# A nanobody on the strands and helix of a GGDEF domain

The surface this nanobody covers belongs to a bacterial GGDEF domain-containing protein. It spans several strands, a neighbouring helix and nearby loops, mixing nonpolar patches with charged side chains. The structures and binding effects described here may be plausible, but all are computed rather than measured.

Target: MASTSFYEQGSKLLTPSAFEFVLDTELKRAVRSQSFLTLVVLEAAREWDGMTVTADDGTVHEVAQIIGREVRDTDLLGHTDRGTVALVLLDADFEHSTRVIDRLISRIENYEFPTALRVAVGAACYPTHAVDAETLKRQAMSRPIAQWRGGPSHDRTSDRN

Starting nanobody: QVQLQESGGGLVQAGDSLRLSCAASGRTLSSYAMGWFRQAPGKEREFVAGIKGLLDITHYADFVKGRFTISRDNVKNTVYLQMNSLKPEDTAVYYCAAARRGRAGIRESDVDYWGQGTQVTVSS

Modelled complex:
Amino acid sequence: MASTSFYEQGSKLLTPSAFEFVLDTELKRAVRSQSFLTLVVLEAAREWDGMTVTADDGTVHEVAQIIGREVRDTDLLGHTDRGTVALVLLDADFEHSTRVIDRLISRIENYEFPTALRVAVGAACYPTHAVDAETLKRQAMSRPIAQWRGGPSHDRTSDRN
Amino acid sequence: QVQLQESGGGLVQAGDSLRLSCAASGRTLSSYAMGWFRQAPGKEREFVAGIKGLLDITHYADFVKGRFTISRDNVKNTVYLQMNSLKPEDTAVYYCAAARRGRAGIRESDVDYWGQGTQVTVSS
């Protein structure tokens, strides 16, 4: 177990080690109850001088707040890596999870971030795509199911990106 | 069973460019941090460049100073290192690396798979 922190800054946003622990635990429960579980990974980055670099923690927290308004209190949300938020949708098969993901994409796409961003989402469902946590994470990261650009609309008023 | 196979090394003159490739076989490594390390004779192996994530987030060692560019092609399951403005001090064996739990700035201790290495020699 990680040292003493399960959550970042008094939120429901799990730390990386806490998220791993909870994912493993919930996956074991899903196996025993023969229920579905979907892992969703959202990654944000900015382009800077020809390089793609990690979005800052402030941007990640804004994304996490948007997600938090759209999911149940029982769904699990973690800041799992730099620029990365992960979400566990409990009792959600892939078709149901896709509808949730589409709503999240719409909310995030329409949010005006202060900096230009690239955003991608991947997802995988137990047992549809994987039967253990390692494979589930690998499948969720195998390719984006959606990508888009966000940020301020300053330059976008003449450019419908 | 995962294997990493490097290619593109060789002997070049200072100021020249080379492109290294690392083809992965066995399984898709899309969730892995992929990257390059190098080892000159008598020196410790050191990180050069890494790439990770759905958005191809990159990290470079300070000595790279914009001369090298890492990229990958997930369809071909291949990682590339474009090396420009080569210097004699870039002479080393270059190793491809994959780390399941690594960041783009890969720690050597986190590497799960190594390639065999390819020699790069830069003459004055």
């Amino acid at each position: 177990m990680a040292s003493t922190s399960f959550y970042e800054q008094g939120s429901k946003l799990l730390t990386p080690s806490a998220f791993e622990f909870v994912l493993d635990t919930e996956l074991k429960r899903a196996v025993r109850s023969q229920s579905f579980l979907t892992l969703v990974v959202l990654e944000a980055a900015r382009e800077w001088d020809g390089m793609t670099v990690t979005a800052d923690d402030g941007t990640v927290h804004e994304v996490a707040q948007i997600i938090g308004r759209e999911v149940r209190d029982t769904d699990l949300l973690g800041h799992t890596d730099r620029g990365t938020v992960a979400l566990v949708l409990l009792d959600a098969d892939f078709e149901h999870s896709t509808r949730v993901i589409d709503r999240l994409i719409s909310r995030i796409e329409n949010y005006e971030f202060p900096t230009a961003l690239r955003v991608a989402v991947g997802a995988a469902c137990y047992p549809t795509h994987a039967v253990d946590a390692e494979t589930l994470k690998r499948q969720a990261m195998s390719r984006p199911i959606a990508q888009w650009r966000g940020g301020p609309s300053h330059d976008r008023t003449s450019d419908r990106n | 069973q995962v294997q990493l196979q490097e290619s593109g090394g060789g002997l070049v003159q200072a100021g020249d460019s080379l492109r290294l490739s690392c083809a992965a076989s066995g399984r898709t490594l899309s969730s892995y941090a992929m990257g390059w390390f190098r080892q000159a004779p008598g020196k410790e192996r050191e990180f050069v460049a890494g790439i990770k994530g759905l958005l191809d987030i990159t990290h470079y060692a300070d000595f790279v100073k914009g001369r090298f560019t890492i990229s990958r092609d997930n369809v071909k399951n291949t990682v590339y290192l474009q090396m420009n403005s080569l210097k004699p001090e870039d002479t080393a064996v270059y190793y491809c690396a994959a780390a399941r739990r690594g960041r783009a700035g890969i720690r050597e201790s986190d590497v799960d798979y190594w390639g065999q290495g390819t020699q790069v020699t830069v003459s004055s």

Numbering is sequential along each chain and follows no antibody scheme. Substitutions are always in the binder, and each trial is compared with the reference, the best design so far.

Initially, binder L54, L55 and I57 in CDR2 lie across the strands around target E43, while CDR1 and CDR3 reach the helix and the loop carrying target R82.

## CDR3 and the helix

What does K52G/R100H/R101G/D110E do? Prediction: the modelled interaction gets much stronger, and this becomes the reference. Binder K52 and R100 give up salt bridges to target D81 and E134, and the pose shifts. Binder H100 and E110 now make backbone hydrogen bonds with target R138, G101 grazes the helix, and CDR2 extends its strand contacts. Binder R103 also leaves the like-charged target R82. Shedding positive charge may suit this arginine-bearing surface, though no single substitution can be credited.

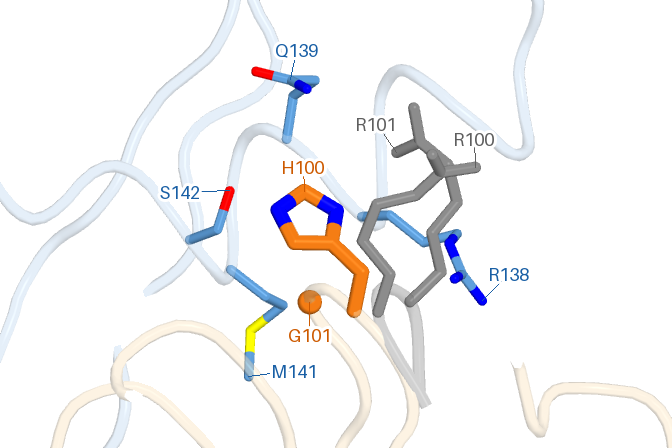
R100H/R101G near target R138, M141 and S142, with the old binder laid onto the new pose; old side chains are gray, new ones orange and target residues blue. In every panel, a dashed line is a polar contact in that particular model; the description keeps to bonds found in a majority of the models.

How does S31Q/H100W fare? Prediction: affinity increases, so both are carried forward. In CDR1, the longer Q31 packs against target S142, which serine only brushed. Binder W100 trades a backbone hydrogen bond for packing along target R138, Q139 and S142. Fuller coverage of the helix may explain the gain.

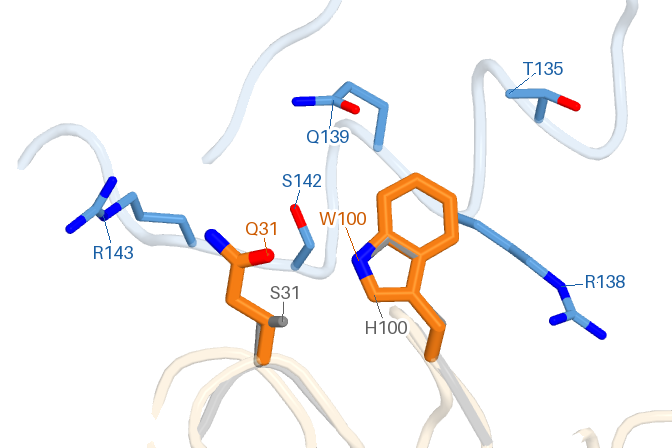
S31Q/H100W beside target R138, Q139 and S142.

## CDR2 and the strands

What happens with G53S/I57V/E110L/D112K? Prediction: affinity falls sharply, and no reliable pose emerges. In the reference, binder I57 rests on target E43, A45, V53 and T54, while binder E110 and D112 engage target R138. Removing both acids and adding a lysine plausibly makes CDR3 a poor partner for that arginine, although the CDR2 changes could also matter.

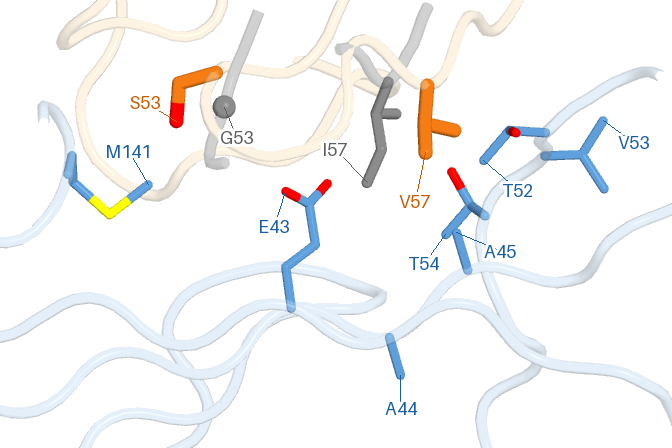
G53S/I57V near target E43, A45, V53 and T54.

What about S30N/G53V/L54H/W100Q? Prediction: the modelled interaction gets far weaker, with no dependable placement of the binder. Binder S30 and G53 make only glancing contacts in the reference, but L54 nestles among target A120, V121, M141 and P144. A polar histidine probably suits that patch poorly, and glutamine cannot offer the helix the broad face of W100.

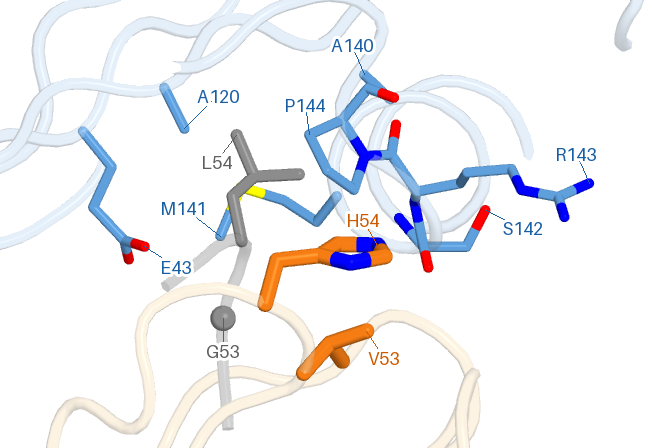
G53V/L54H laid onto the earlier pose, near target E43, A120, M141 and P144.

## The charged loop and the strands beside it

What follows from W100H/R103E? Prediction: affinity rises, giving a new reference. Binder R103 had been paired with target D81; E103 instead forms a salt bridge with target R82 and hydrogen bonds to target T80 and T84. Binder H100 recovers its backbone bond to target R138, while Q31 and G105 gain hydrogen bonds to target S142 and R82. The glutamate's network is an appealing explanation, but the two substitutions are not tested apart.

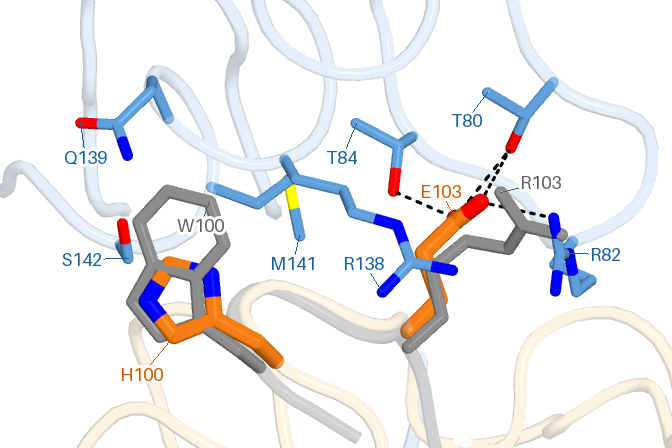
W100H/R103E with target T80, R82, T84 and R138.

How does G53Y/L55F/I106L/D112E compare? Prediction: affinity decreases steeply, and the pose becomes uncertain. In the reference, binder L55 fits against target E43, R118, V119, A120 and Q147, so two new aromatic rings may crowd CDR2 against the strands. The CDR3 changes are milder, affecting I106, which skims target R82, and D112, which pairs with target R138.

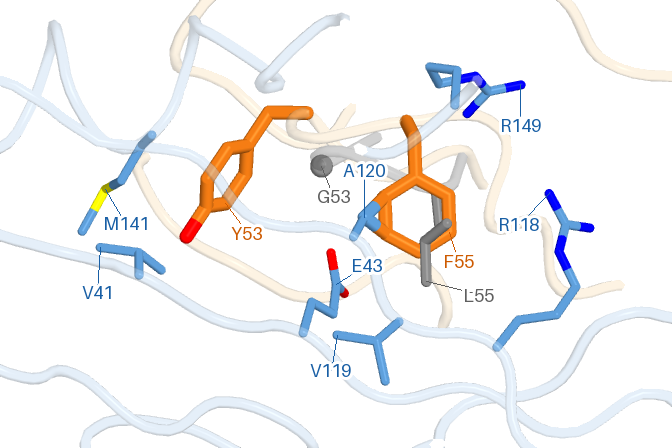
G53Y/L55F near target E43, R118, V119 and A120.

What is the effect of G53H/R107Q? Prediction: the pair is expected to weaken binding greatly, leaving no credible pose. Binder G53 sits close to target E43 and M141, where a ring may not fit. Glutamine also cannot reproduce the salt bridge from binder R107 to target D81.

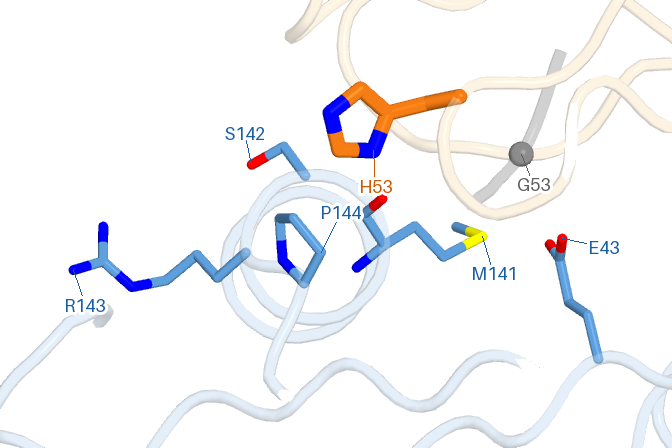
G53H near target E43 and M141.

Where does I57S/G101Q lead? Prediction: the modelled interaction gets much weaker. Binder S57 hydrogen-bonds to target E43 and touches target T52, but loses the isoleucine's broad packing. Binder Q101 presses on target R138, while Q31 and H100 lose their hydrogen bonds to the helix. The new contacts apparently cannot repay those losses.

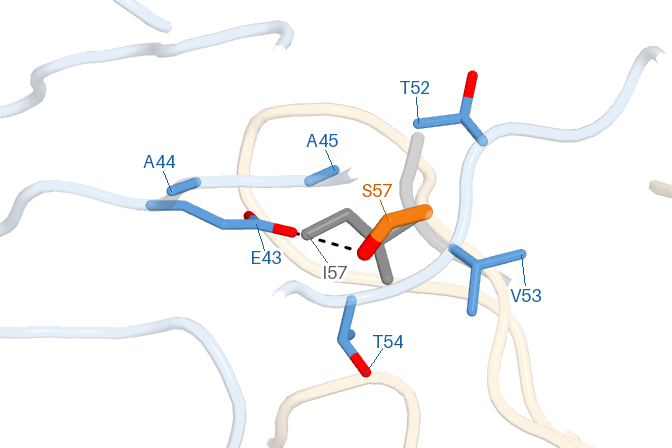
I57S among target E43, A45, T52, V53 and T54.

What does G105L/R107L bring? Prediction: affinity falls. Both leucines pack on target R82, and position 105 keeps its backbone bond, but the salt bridge to target D81 disappears. Binder Q31, H100 and E110 also lose hydrogen bonds to the helix. Nonpolar packing seems a poor exchange for this polar network.

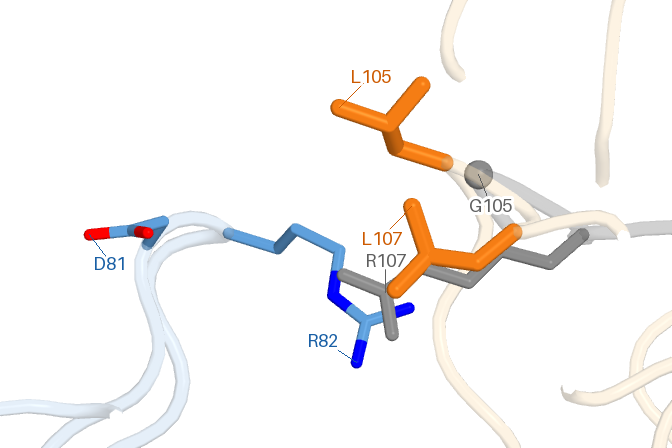
G105L/R107L beside target D81 and R82.

What comes of L54Y/L55I/T58M/I106D? Prediction: affinity drops heavily, and the binder finds no convincing pose. Tyrosine enlarges one CDR2 leucine and isoleucine moves the branch point of the other, perhaps spoiling their fit around target A120. Methionine lacks the hydroxyl with which binder T58 bonds to the backbone of target T52. The effect of an acid at 106, near target R82, cannot be separated out.

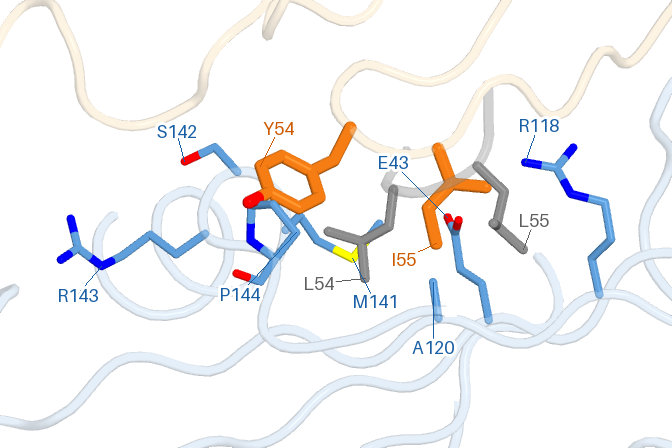
L54Y/L55I laid onto the earlier pose, near target E43, R118, A120 and M141.

How does the target receive L54K/H100E? Prediction: the modelled interaction is far weaker, and no trustworthy pose remains. Lysine would bring a charge into the nonpolar patch that binder L54 occupies, a likely cost. An acid at 100 might seem to complement target R138, but any such benefit fails to rescue the pair.

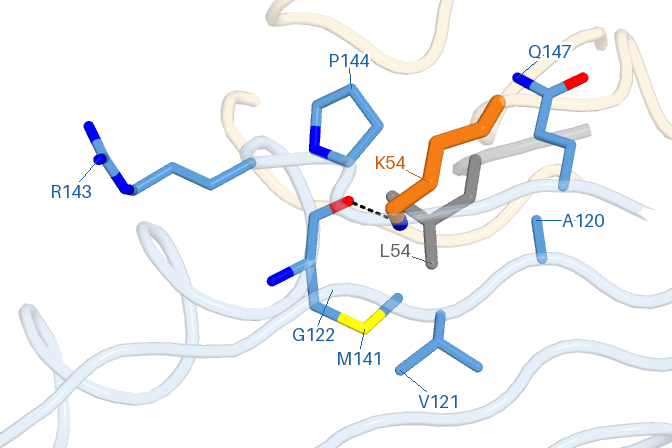
L54K near target A120, V121, M141 and P144.

What does E103K/G105S change? Prediction: affinity decreases greatly. Binder K103 merely touches target D81, giving up the glutamate's bonds to target T80, R82 and T84. Binder S105 loses the backbone bond to target R82, and Q31 and H100 lose theirs to the helix. The charge reversal plausibly unsettles CDR3, though serine may contribute.

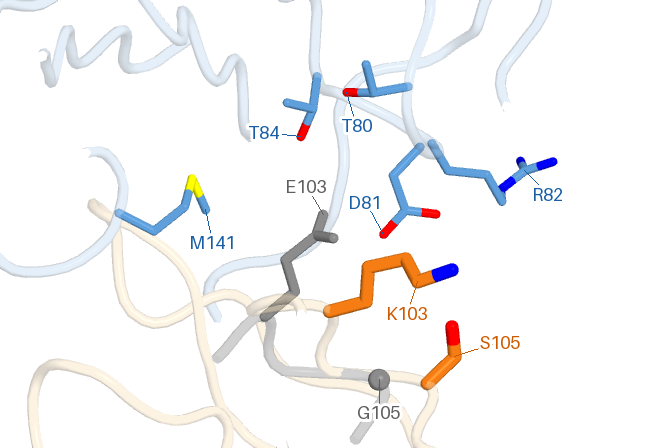
E103K/G105S beside target T80, D81, R82 and T84.

And H100A/E103H? Prediction: the pair is computed to weaken binding severely. Binder A100 retains the backbone bond to target R138, but E110 loses its own. Binder H103 packs on target R82 without the salt bridge or the hydrogen bonds to the threonines. Together with the previous trial, this suggests that the acid at 103 matters.

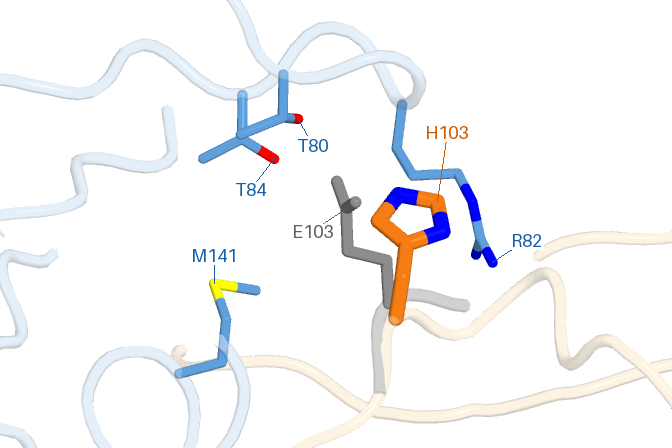
E103H near target T80, R82 and T84.

## The strand edge and both binding loops

What happens with T58F/R107H? Prediction: affinity stays about the same, and the reference is kept. Binder F58 loses the hydroxyl's hydrogen bond but preserves backbone pairing with target T52 and adds packing on target M51. Binder H107 replaces the salt bridge to target D81 with a hydrogen bond and removes a positive charge beside target R82. Gains and losses may cancel.

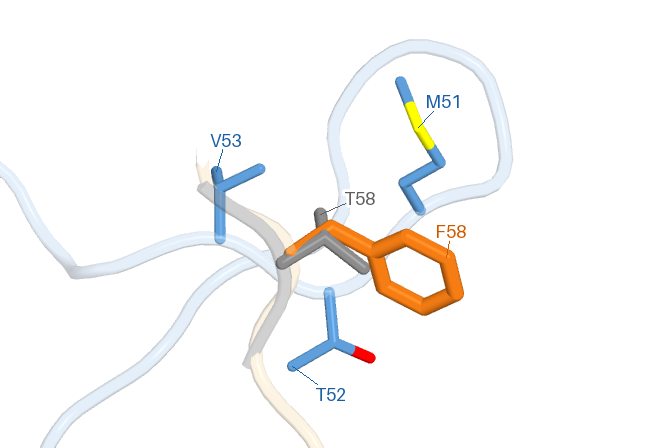
T58F along target M51, T52 and V53.

How about G53I/T58L/G101S/R107Y? Prediction: affinity falls a long way, with no well-defined pose. Positions 58 and 107 have just accepted other residues, so suspicion turns to the binder's glycines, G53 beside target E43 and G101 against the helix. Leucine and tyrosine could still carry costs of their own.

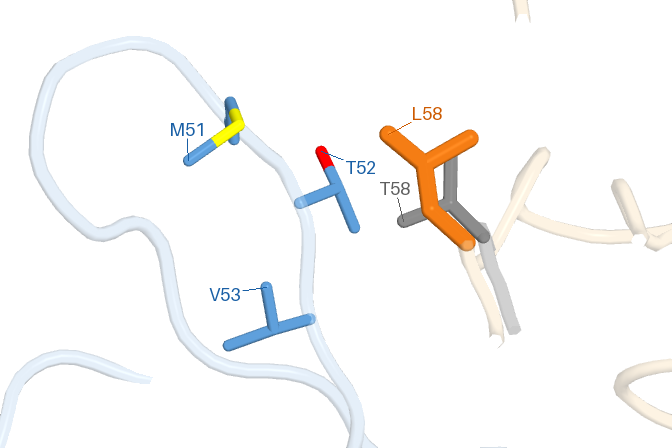
T58L near target M51, T52 and V53.

What results from G53R/I57V? Prediction: the modelled interaction gets much weaker, and the binder's position is unresolved. Arginine could in principle pair with target E43, yet binder position 53 may lack the room or need glycine's backbone flexibility. Valine also shortens the side chain that covers target A45, V53 and T54.

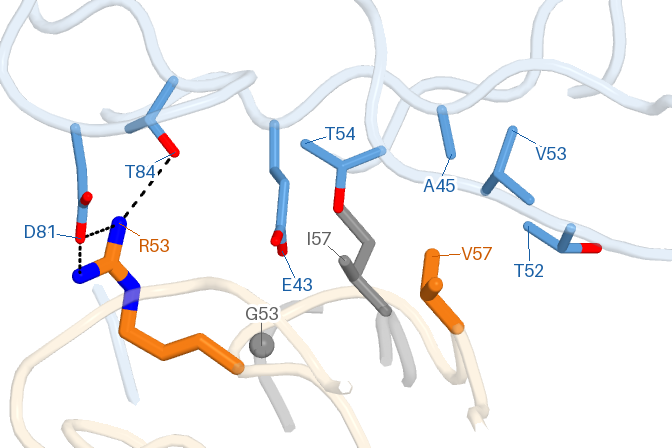
G53R/I57V near target E43, A45, V53 and T54.

What does G52D/R107Y do? Prediction: affinity decreases drastically, without a reliable pose. Binder G52 lies next to target E43, so aspartate risks repulsion there. Tyrosine meanwhile removes the positive partner of target D81. Either could be responsible.

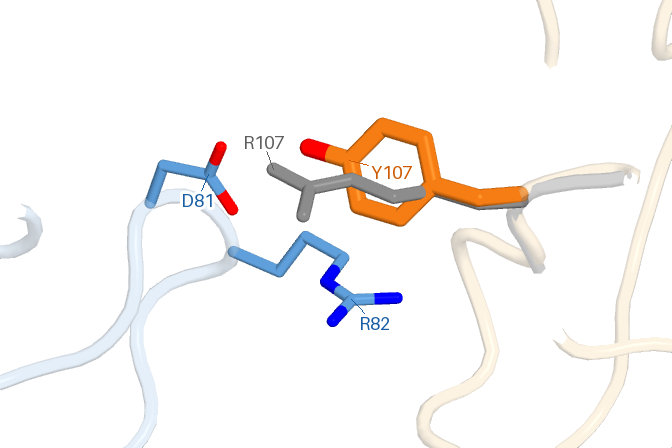
R107Y laid onto the earlier pose, beside target D81 and R82.

How does L54Y/L55Y fare? Prediction: the modelled interaction gets far weaker, and no pose can be trusted. Both binder leucines make backbone hydrogen bonds with target E43 and pack around target A120. With only these two positions changed, the likely problem is that bulky, hydroxyl-tipped rings fit poorly on this part of the strands.

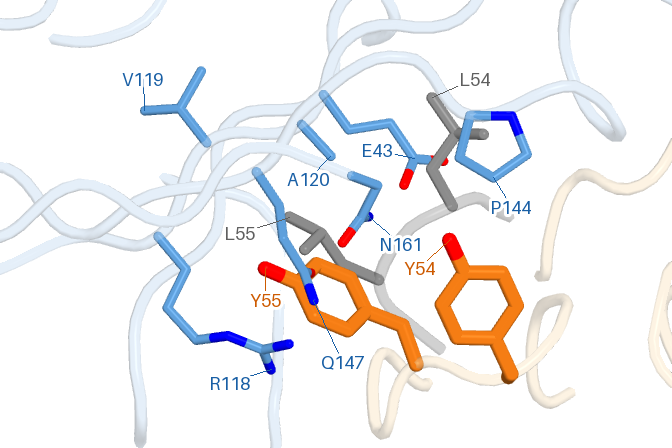
L54Y/L55Y laid onto the earlier pose, near target E43, R118, A120 and P144.

## What this target wants

The best design is the reference established by W100H/R103E. It differs from the start by S31Q/K52G/R100H/R101G/R103E/D110E, with much higher predicted affinity and a confidently modelled interface.

Final nanobody: QVQLQESGGGLVQAGDSLRLSCAASGRTLSQYAMGWFRQAPGKEREFVAGIGGLLDITHYADFVKGRFTISRDNVKNTVYLQMNSLKPEDTAVYYCAAAHGGEAGIRESEVDYWGQGTQVTVSS

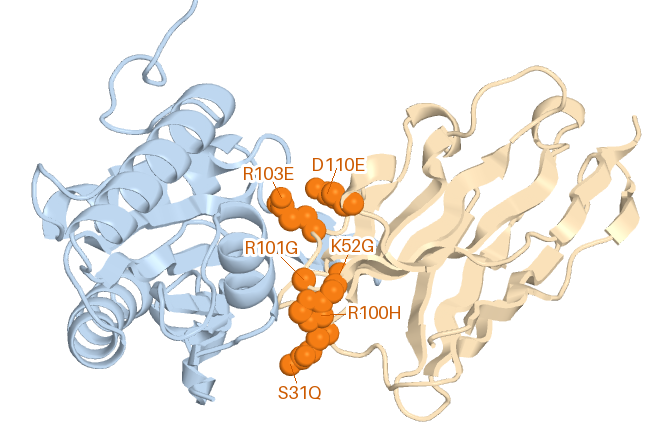
The whole final complex, with the target pale blue, the binder pale orange and side chains that differ from the start as orange spheres.

On the strands, the predictions favor aliphatic side chains: binder L54 and L55 around target A120, with their backbone bonds to target E43, and binder I57 over target A45, V53 and T54. They also favor glycine at binder positions 52, 53 and 101. Binder position 58 pairs with target T52 through its backbone and appears more tolerant.

At the loop and helix, they favor polar partners. Binder E103 meets target T80, R82 and T84, binder E110 and D112 engage target R138, and binder Q31 reaches target S142. Binder G105 and H100 supply backbone bonds, and arginine or possibly histidine at 107 serves target D81.

The predictions argue against any side chain at binder position 53, rings or charges in place of the CDR2 leucines, a smaller residue at 57, and loss of the CDR3 acids. Because the substitutions all come in groups, these preferences remain inferences.